User: The site is a helical surface where acidic and basic side chains lie among small hydrophobic patches, so a binder has to cover nonpolar atoms without stranding charges. The target is a bacterial PspA/IM30 family protein.

Target sequence: MSDLDKMRKKVRKLQLRAAIAKMALQDLVEGLPGKWADIQEVAEKTQAVNAELDVAKRELASMKNLG

Starting antibody Fv: VH: EVQLVESGGGLVQPGGSLRLSCAASGFTFSDYFMNWVRQAPGKGLEWVGEIKNKAKSYTTHYAESVKGRFTISRDDSKNSLYLQMNSLKTEDTAVYYCARDFSFGPPVNGGDGDLNPWGQGTTVTVSS VL: DIVMTQTPLSLSVTPGQPASISCKSSQSVERAGFIIYLNWVLQKPGQSPQRLIYEAIMQDSGVPDRFSGSGSGTDFTLKISRVEAEDVGVYYCMQSLKNSTFGQGTKLEIK

How are the designs compared?

Reply: Each is ranked against the parent, the best design so far. Every effect rests on a model's assessment of a predicted interface, so structures and outcomes are computed, not measured. Numbering is sequential along each chain. Binder residues are labelled VH or VL, and the rest are the target's.

User: What does VH Phe104Asn do in CDR-H3?

Reply: The starting design has no reliable pose, so the phenylalanine's contacts are unknown. The substitution is predicted to be beneficial, and this design becomes the parent. The asparagine hydrogen-bonds to Lys45, suggesting that a polar partner for that lysine helps settle the loop.

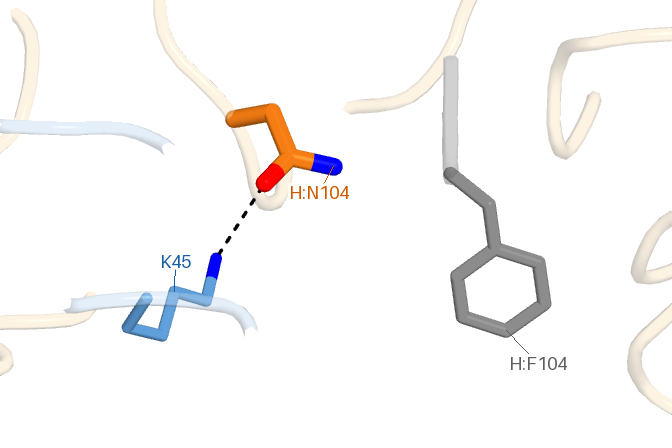
VH Phe104Asn beside Lys45, with the old binder laid onto the new pose, the old side chain gray, the new one orange and target residues blue. Each close-up shows one of several predicted models, with close polar atoms joined by dashes; the description keeps to bonds found in a majority of the models.

User: And VH Gly113Arg + VL Ile57Asp + VL Ser100Gly?

Reply: Only VL Ile57, in CDR-L2, has a steady contact, a backbone hydrogen bond to Lys13. The design ranks better, and all three substitutions carry forward. The aspartate keeps that bond and adds a salt bridge to Arg17, while VL Asp65 leaves Met1. The bridge is a plausible cause, though nothing isolates it.

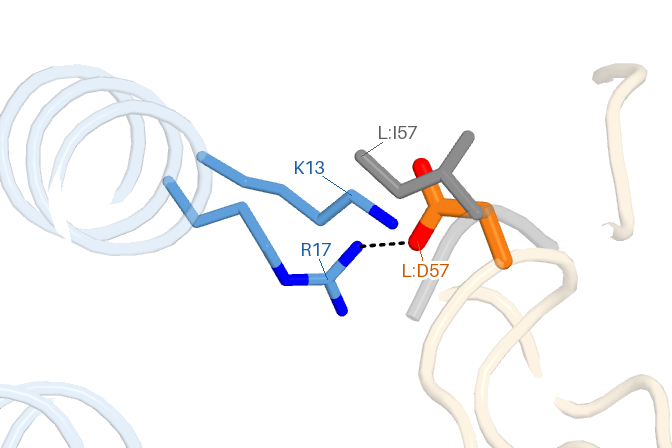
VL Ile57Asp with Lys13 and Arg17.

User: What about VL Phe34Asn + VL Met58Tyr?

Reply: VL Phe34, in CDR-L1, rests against Ile20, Ala21, Ala24 and Lys45. VL Met58, in CDR-L2, lies along Lys13, Leu14 and Arg17. The pair ranks far worse, with no dependable pose. A small amide probably covers the phenylalanine's hydrophobic patch poorly, but the tyrosine may contribute.

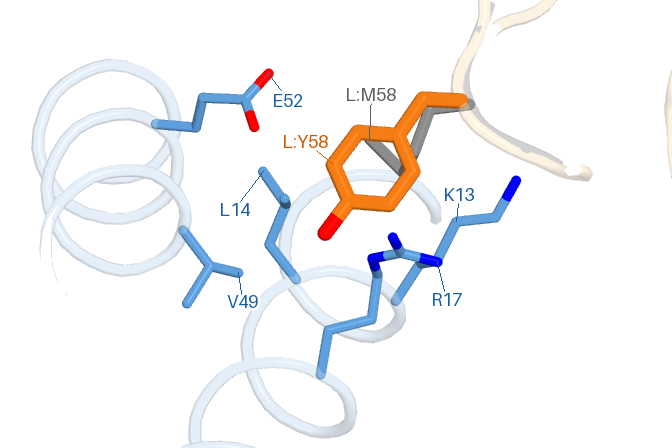
VL Met58Tyr laid onto the parent's pose, near Lys13, Leu14 and Arg17.

User: How does VL Ile35Glu + VL Asp57Thr fare?

Reply: VL Ile35, in CDR-L1, touches Glu41 and Lys45, and VL Asp57 pairs with Arg17. This is computed to be strongly unfavorable, and the binder cannot be placed reliably. Glutamate may repel Glu41, while threonine has no charge to offer Arg17.

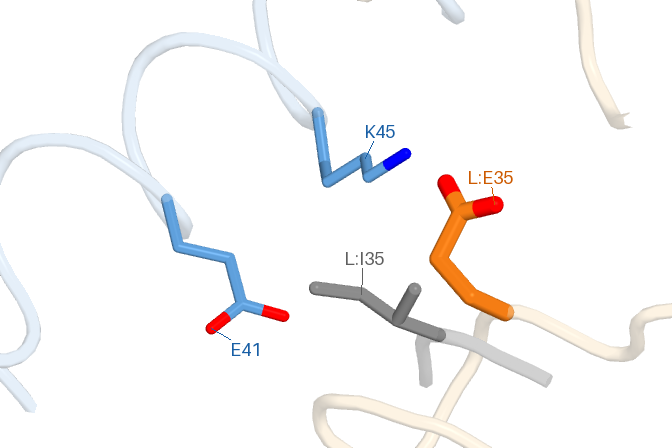
VL Ile35Glu with Glu41 and Lys45.

User: What happens with VL Arg31Leu + VL Tyr37Met?

Reply: Both sit in CDR-L1. The arginine forms salt bridges with Asp38 and Glu41, and the tyrosine hydrogen-bonds to Glu41 and leans on Lys45. The design ranks much worse, its pose uncertain. Neither replacement can supply those polar bonds, which likely matters at this acidic patch.

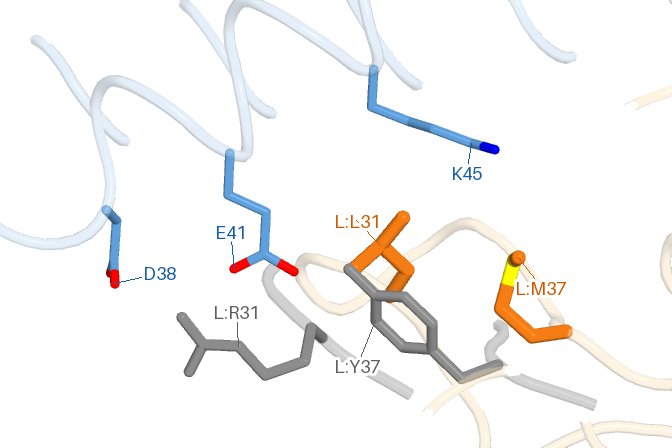
VL Arg31Leu + VL Tyr37Met with Asp38, Glu41 and Lys45.

User: And VL Arg31Asp?

Reply: This reverses the charge that pairs with Asp38 and Glu41. It is predicted to be highly deleterious, and no clear pose emerges. Repulsion among neighboring carboxylates is the likely reason.

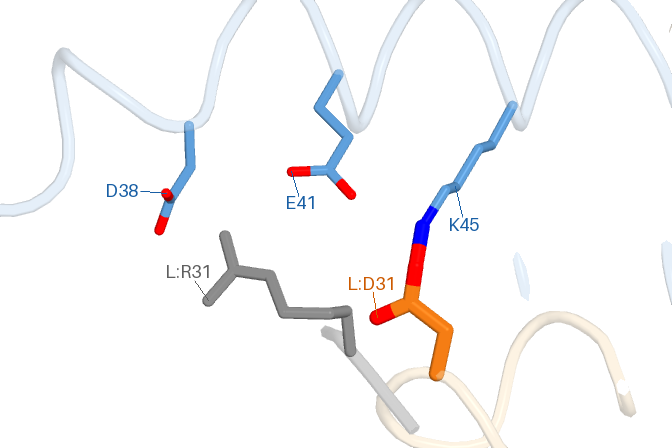
VL Arg31Asp with Asp38, Glu41 and Lys45.

User: What of VL Tyr37Arg + VL Met58Ser?

Reply: The tyrosine spans Glu41 and Lys45, and the methionine covers Lys13, Leu14 and Arg17. Replacing both ranks far worse and leaves the pose unresolved. Arginine may repel Lys45, and serine may be too short to cover Leu14, but their shares are unknown.

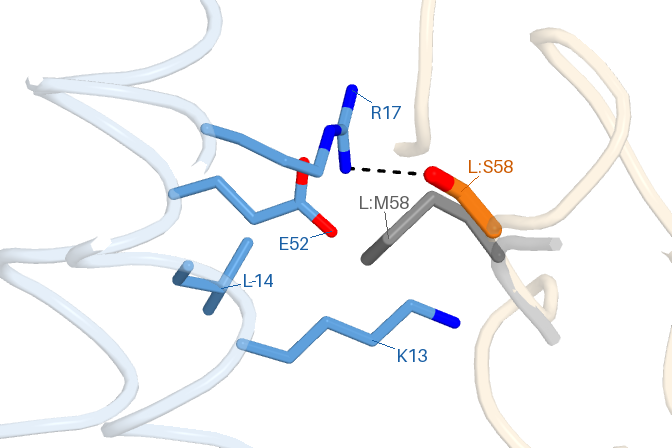
VL Met58Ser near Lys13, Leu14 and Arg17.

User: How about VL Ile35Ala + VL Asp57Lys?

Reply: The isoleucine sits against Glu41 and Lys45, while the aspartate bonds to Lys13 and Arg17. The combination is computed to be very unfavorable, without a trustworthy pose. Alanine presumably gives up packing, and lysine brings positive charge to an already basic patch.

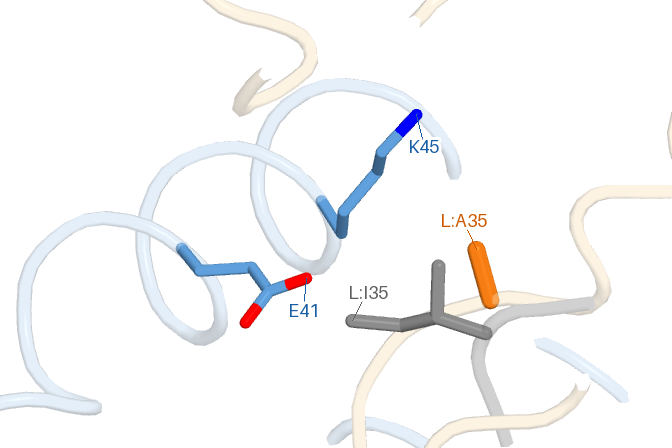
VL Ile35Ala laid onto the parent's pose, with Glu41 and Lys45.

User: What does VH Ala55Ser + VL Arg31Leu do?

Reply: VH Ala55, in CDR-H2, has no consistent contact, and VL Arg31 bridges Asp38 and Glu41. This design ranks worse. The serine finds no partner, and the leucine touches Glu41 but loses both salt bridges, the more likely source of the cost.

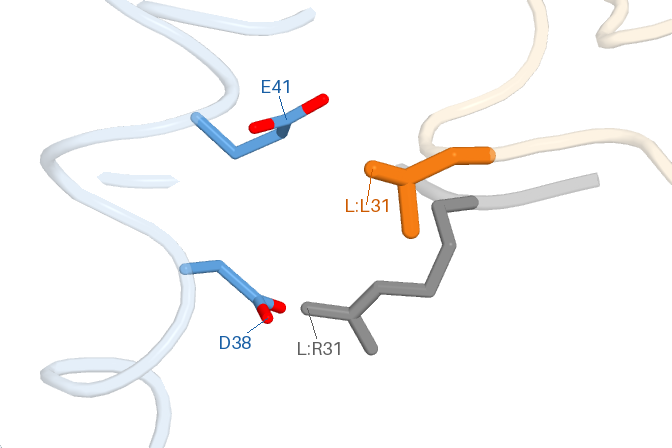
VL Arg31Leu with Asp38 and Glu41.

User: And VH Ser103Leu + VL Phe34Met?

Reply: VH Ser103, in CDR-H3, makes a backbone hydrogen bond to Lys45, which VL Phe34 touches along with Ile20, Ala21 and Ala24. The predicted effect is strongly deleterious, with no settled pose. Leucine could crowd the loop, and flexible methionine may be a poor stand-in for a flat ring.

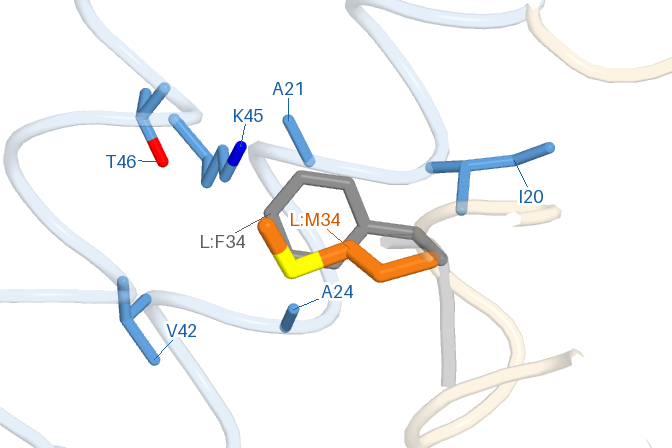
VL Phe34Met among Ile20, Ala21, Ala24 and Lys45.

User: What about VH Lys56Tyr + VL Arg31His + VL Glu55Trp?

Reply: Each original residue forms salt bridges: VH Lys56 in CDR-H2 with Glu44, VL Arg31 with Asp38 and Glu41, and VL Glu55 in CDR-L2 with Arg17. The design ranks far worse and has no reliable placement. Lost charge pairing is a reasonable explanation, though no single substitution can be blamed.

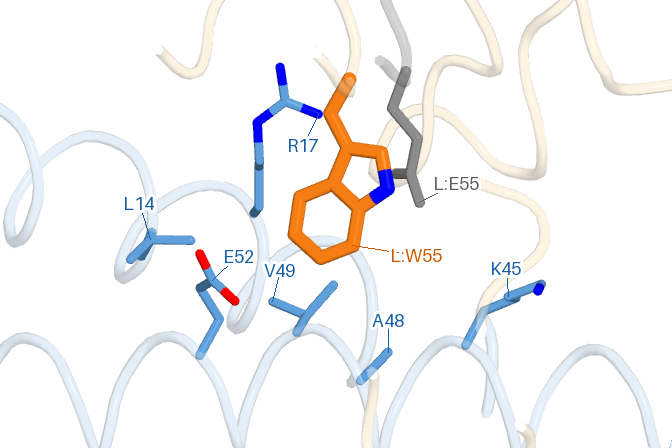
VL Glu55Trp near Leu14, Arg17, Val49 and Glu52.

User: How does VH Ser103Trp + VH Pro106Tyr + VL Asp57Ile compare?

Reply: The serine bonds to Lys45, the CDR-H3 proline has no steady contact, and the aspartate engages Lys13 and Arg17. The set is computed to be markedly unfavorable. Neither aromatic residue holds a contact. Isoleucine keeps the backbone bond to Lys13 but merely rests against Arg17, and VL Asp65 loses its salt bridge to Lys6. These polar losses probably add up.

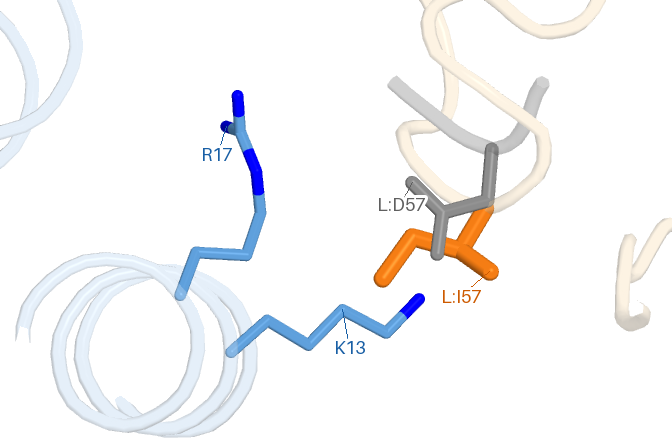
VL Asp57Ile with Lys13 and Arg17.

User: And VH Val108Ala + VL Phe34Thr + VL Asp57Tyr?

Reply: VH Val108, in CDR-H3, touches Ala51 and Val55, VL Phe34 covers the Ile20 patch, and VL Asp57 pairs with Arg17. The result ranks much worse, and its pose is indeterminate. Shrinking two hydrophobic side chains while removing a charge may weaken several anchors at once.

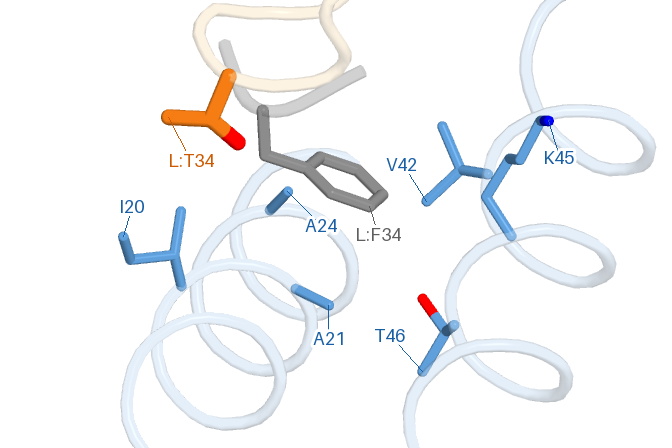
VL Phe34Thr laid onto the parent's pose, among Ile20, Ala21, Ala24 and Lys45.

User: What does VL Phe34Val do alone?

Reply: The ring contacts Ile20, Ala21, Ala24 and Lys45. Valine is predicted to be severely deleterious. It reaches the same residues, although VL Tyr37 no longer lies against Lys45. The contacts hardly explain so large a drop, but valine may fill the space less completely.

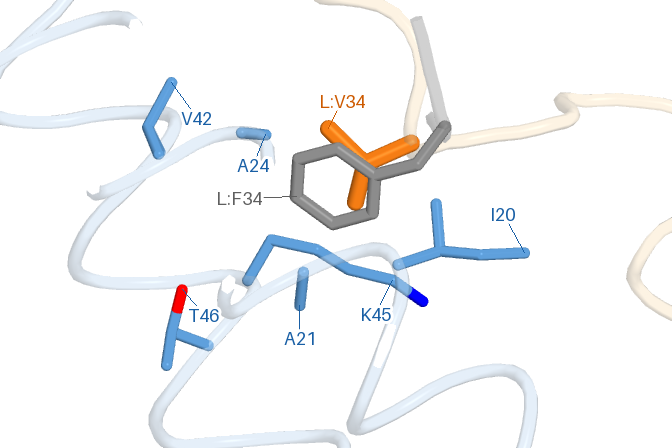
VL Phe34Val among Ile20, Ala21, Ala24 and Lys45.

User: And VH Val108Ala + VL Phe34Tyr?

Reply: The valine meets Ala51 and Val55, and the phenylalanine spans the Ile20 patch and Lys45. This pair ranks worse. Alanine loses Val55 and tyrosine loses Lys45, while VL Tyr54 gains contact with Glu52. Keeping a ring may limit the damage, but either substitution could account for the cost.

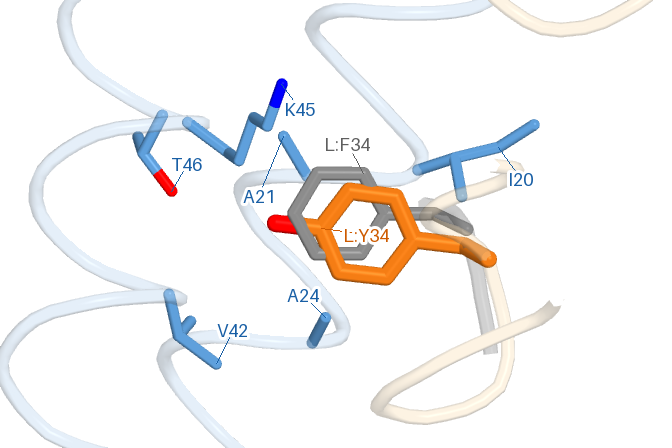
VL Phe34Tyr among Ile20, Ala21, Ala24 and Lys45.

User: What happens with VH Val108Tyr + VL Met58Glu?

Reply: The valine lies against Ala51 and Val55, the methionine against Lys13, Leu14 and Arg17. The design is computed to be highly unfavorable, lacking a credible pose. Tyrosine may be too bulky there, and glutamate may suit Leu14 poorly despite the basic neighbors.

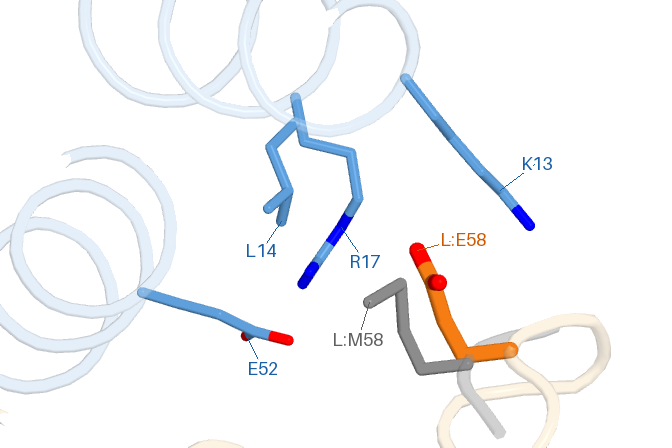
VL Met58Glu near Lys13, Leu14, Arg17 and Glu52.

User: What about VL Arg31Leu by itself?

Reply: The arginine pairs with Asp38 and Glu41. Leucine ranks worse. It retains only packing against Glu41, so the salt bridges appear to matter. This substitution could explain the drop seen alongside VH Ala55Ser, whereas the larger drop alongside VL Tyr37Met suggests that replacing the tyrosine adds its own cost.

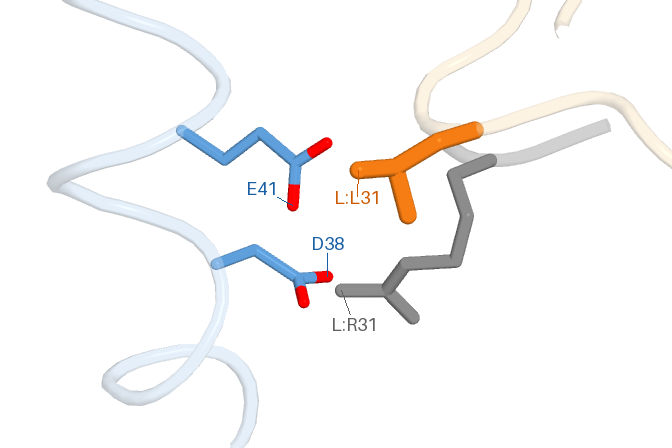
VL Arg31Leu beside Asp38 and Glu41.

User: How does VH Pro106Arg + VL Met58Phe fare?

Reply: The proline has no steady partner, and the methionine lies along Lys13, Leu14 and Arg17. The pair is predicted to be strongly beneficial and becomes the parent. The arginine reaches across Ala48 and Val49 to form a salt bridge with Glu52, despite coming near the like charge of Arg17. Phenylalanine keeps the methionine's contacts. Elsewhere, VL Phe34 gains a backbone hydrogen bond to Arg17 and contact with Thr46, and VL Tyr54 settles against Glu52. Both the new bridge and a more rigid cover for Leu14 may help, but their effects are not separated.

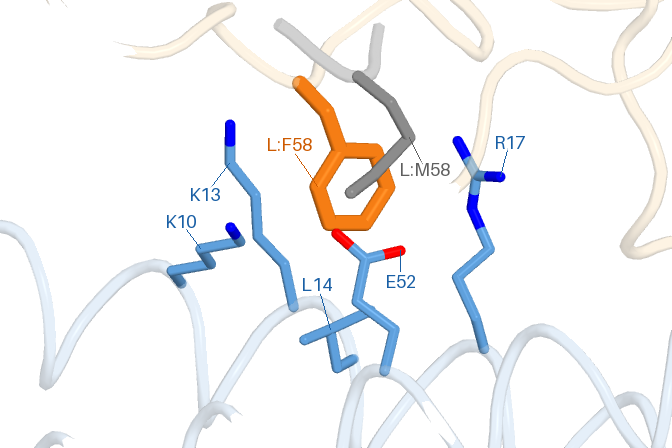
VL Met58Phe near Lys13, Leu14 and Arg17.

User: Which design is best overall?

Reply: That one, which ranks far better than the start. It carries VH Phe104Asn + VH Pro106Arg + VH Gly113Arg + VL Ile57Asp + VL Met58Phe + VL Ser100Gly, and its interface is predicted with confidence.

Final sequence: VH: EVQLVESGGGLVQPGGSLRLSCAASGFTFSDYFMNWVRQAPGKGLEWVGEIKNKAKSYTTHYAESVKGRFTISRDDSKNSLYLQMNSLKTEDTAVYYCARDFSNGRPVNGGDRDLNPWGQGTTVTVSS VL: DIVMTQTPLSLSVTPGQPASISCKSSQSVERAGFIIYLNWVLQKPGQSPQRLIYEADFQDSGVPDRFSGSGSGTDFTLKISRVEAEDVGVYYCMQSLKNGTFGQGTKLEIK

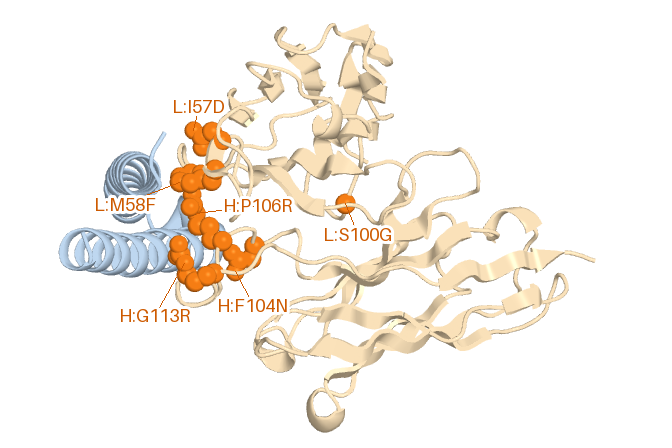
The whole final complex, with the target pale blue, the binder pale orange and side chains that differ from the start as orange spheres.

User: What does this target want from a binder?

Reply: The predictions favor aromatic packing surrounded by matched charges. VL Phe34 covers Ile20, Ala21 and Ala24, and every design replacing it ranks worse. VL Phe58 covers Leu14 and its basic neighbors, while VL Ile35 and VL Tyr37 meet Glu41 and Lys45, and the small VH Ser103 makes a backbone bond to Lys45.

Positive side chains are favored opposite the acids: VL Arg31 at Asp38 and Glu41, VH Lys56 at Glu44, VH Arg106 at Glu52 and, in the final model, VH Arg113 at Glu59. Negative ones face the bases, with VL Glu55 and VL Asp57 at Arg17 and VL Asp65 at Lys6.

The clearest things to avoid, because single substitutions isolate them, are removing or reversing the charge at VL 31 and trading the VL 34 ring for a small aliphatic side chain. Combined substitutions also argue, less firmly, against polar residues at VL 58, a small or acidic residue at VL 35, and giving up VL Tyr37 or VL Asp57.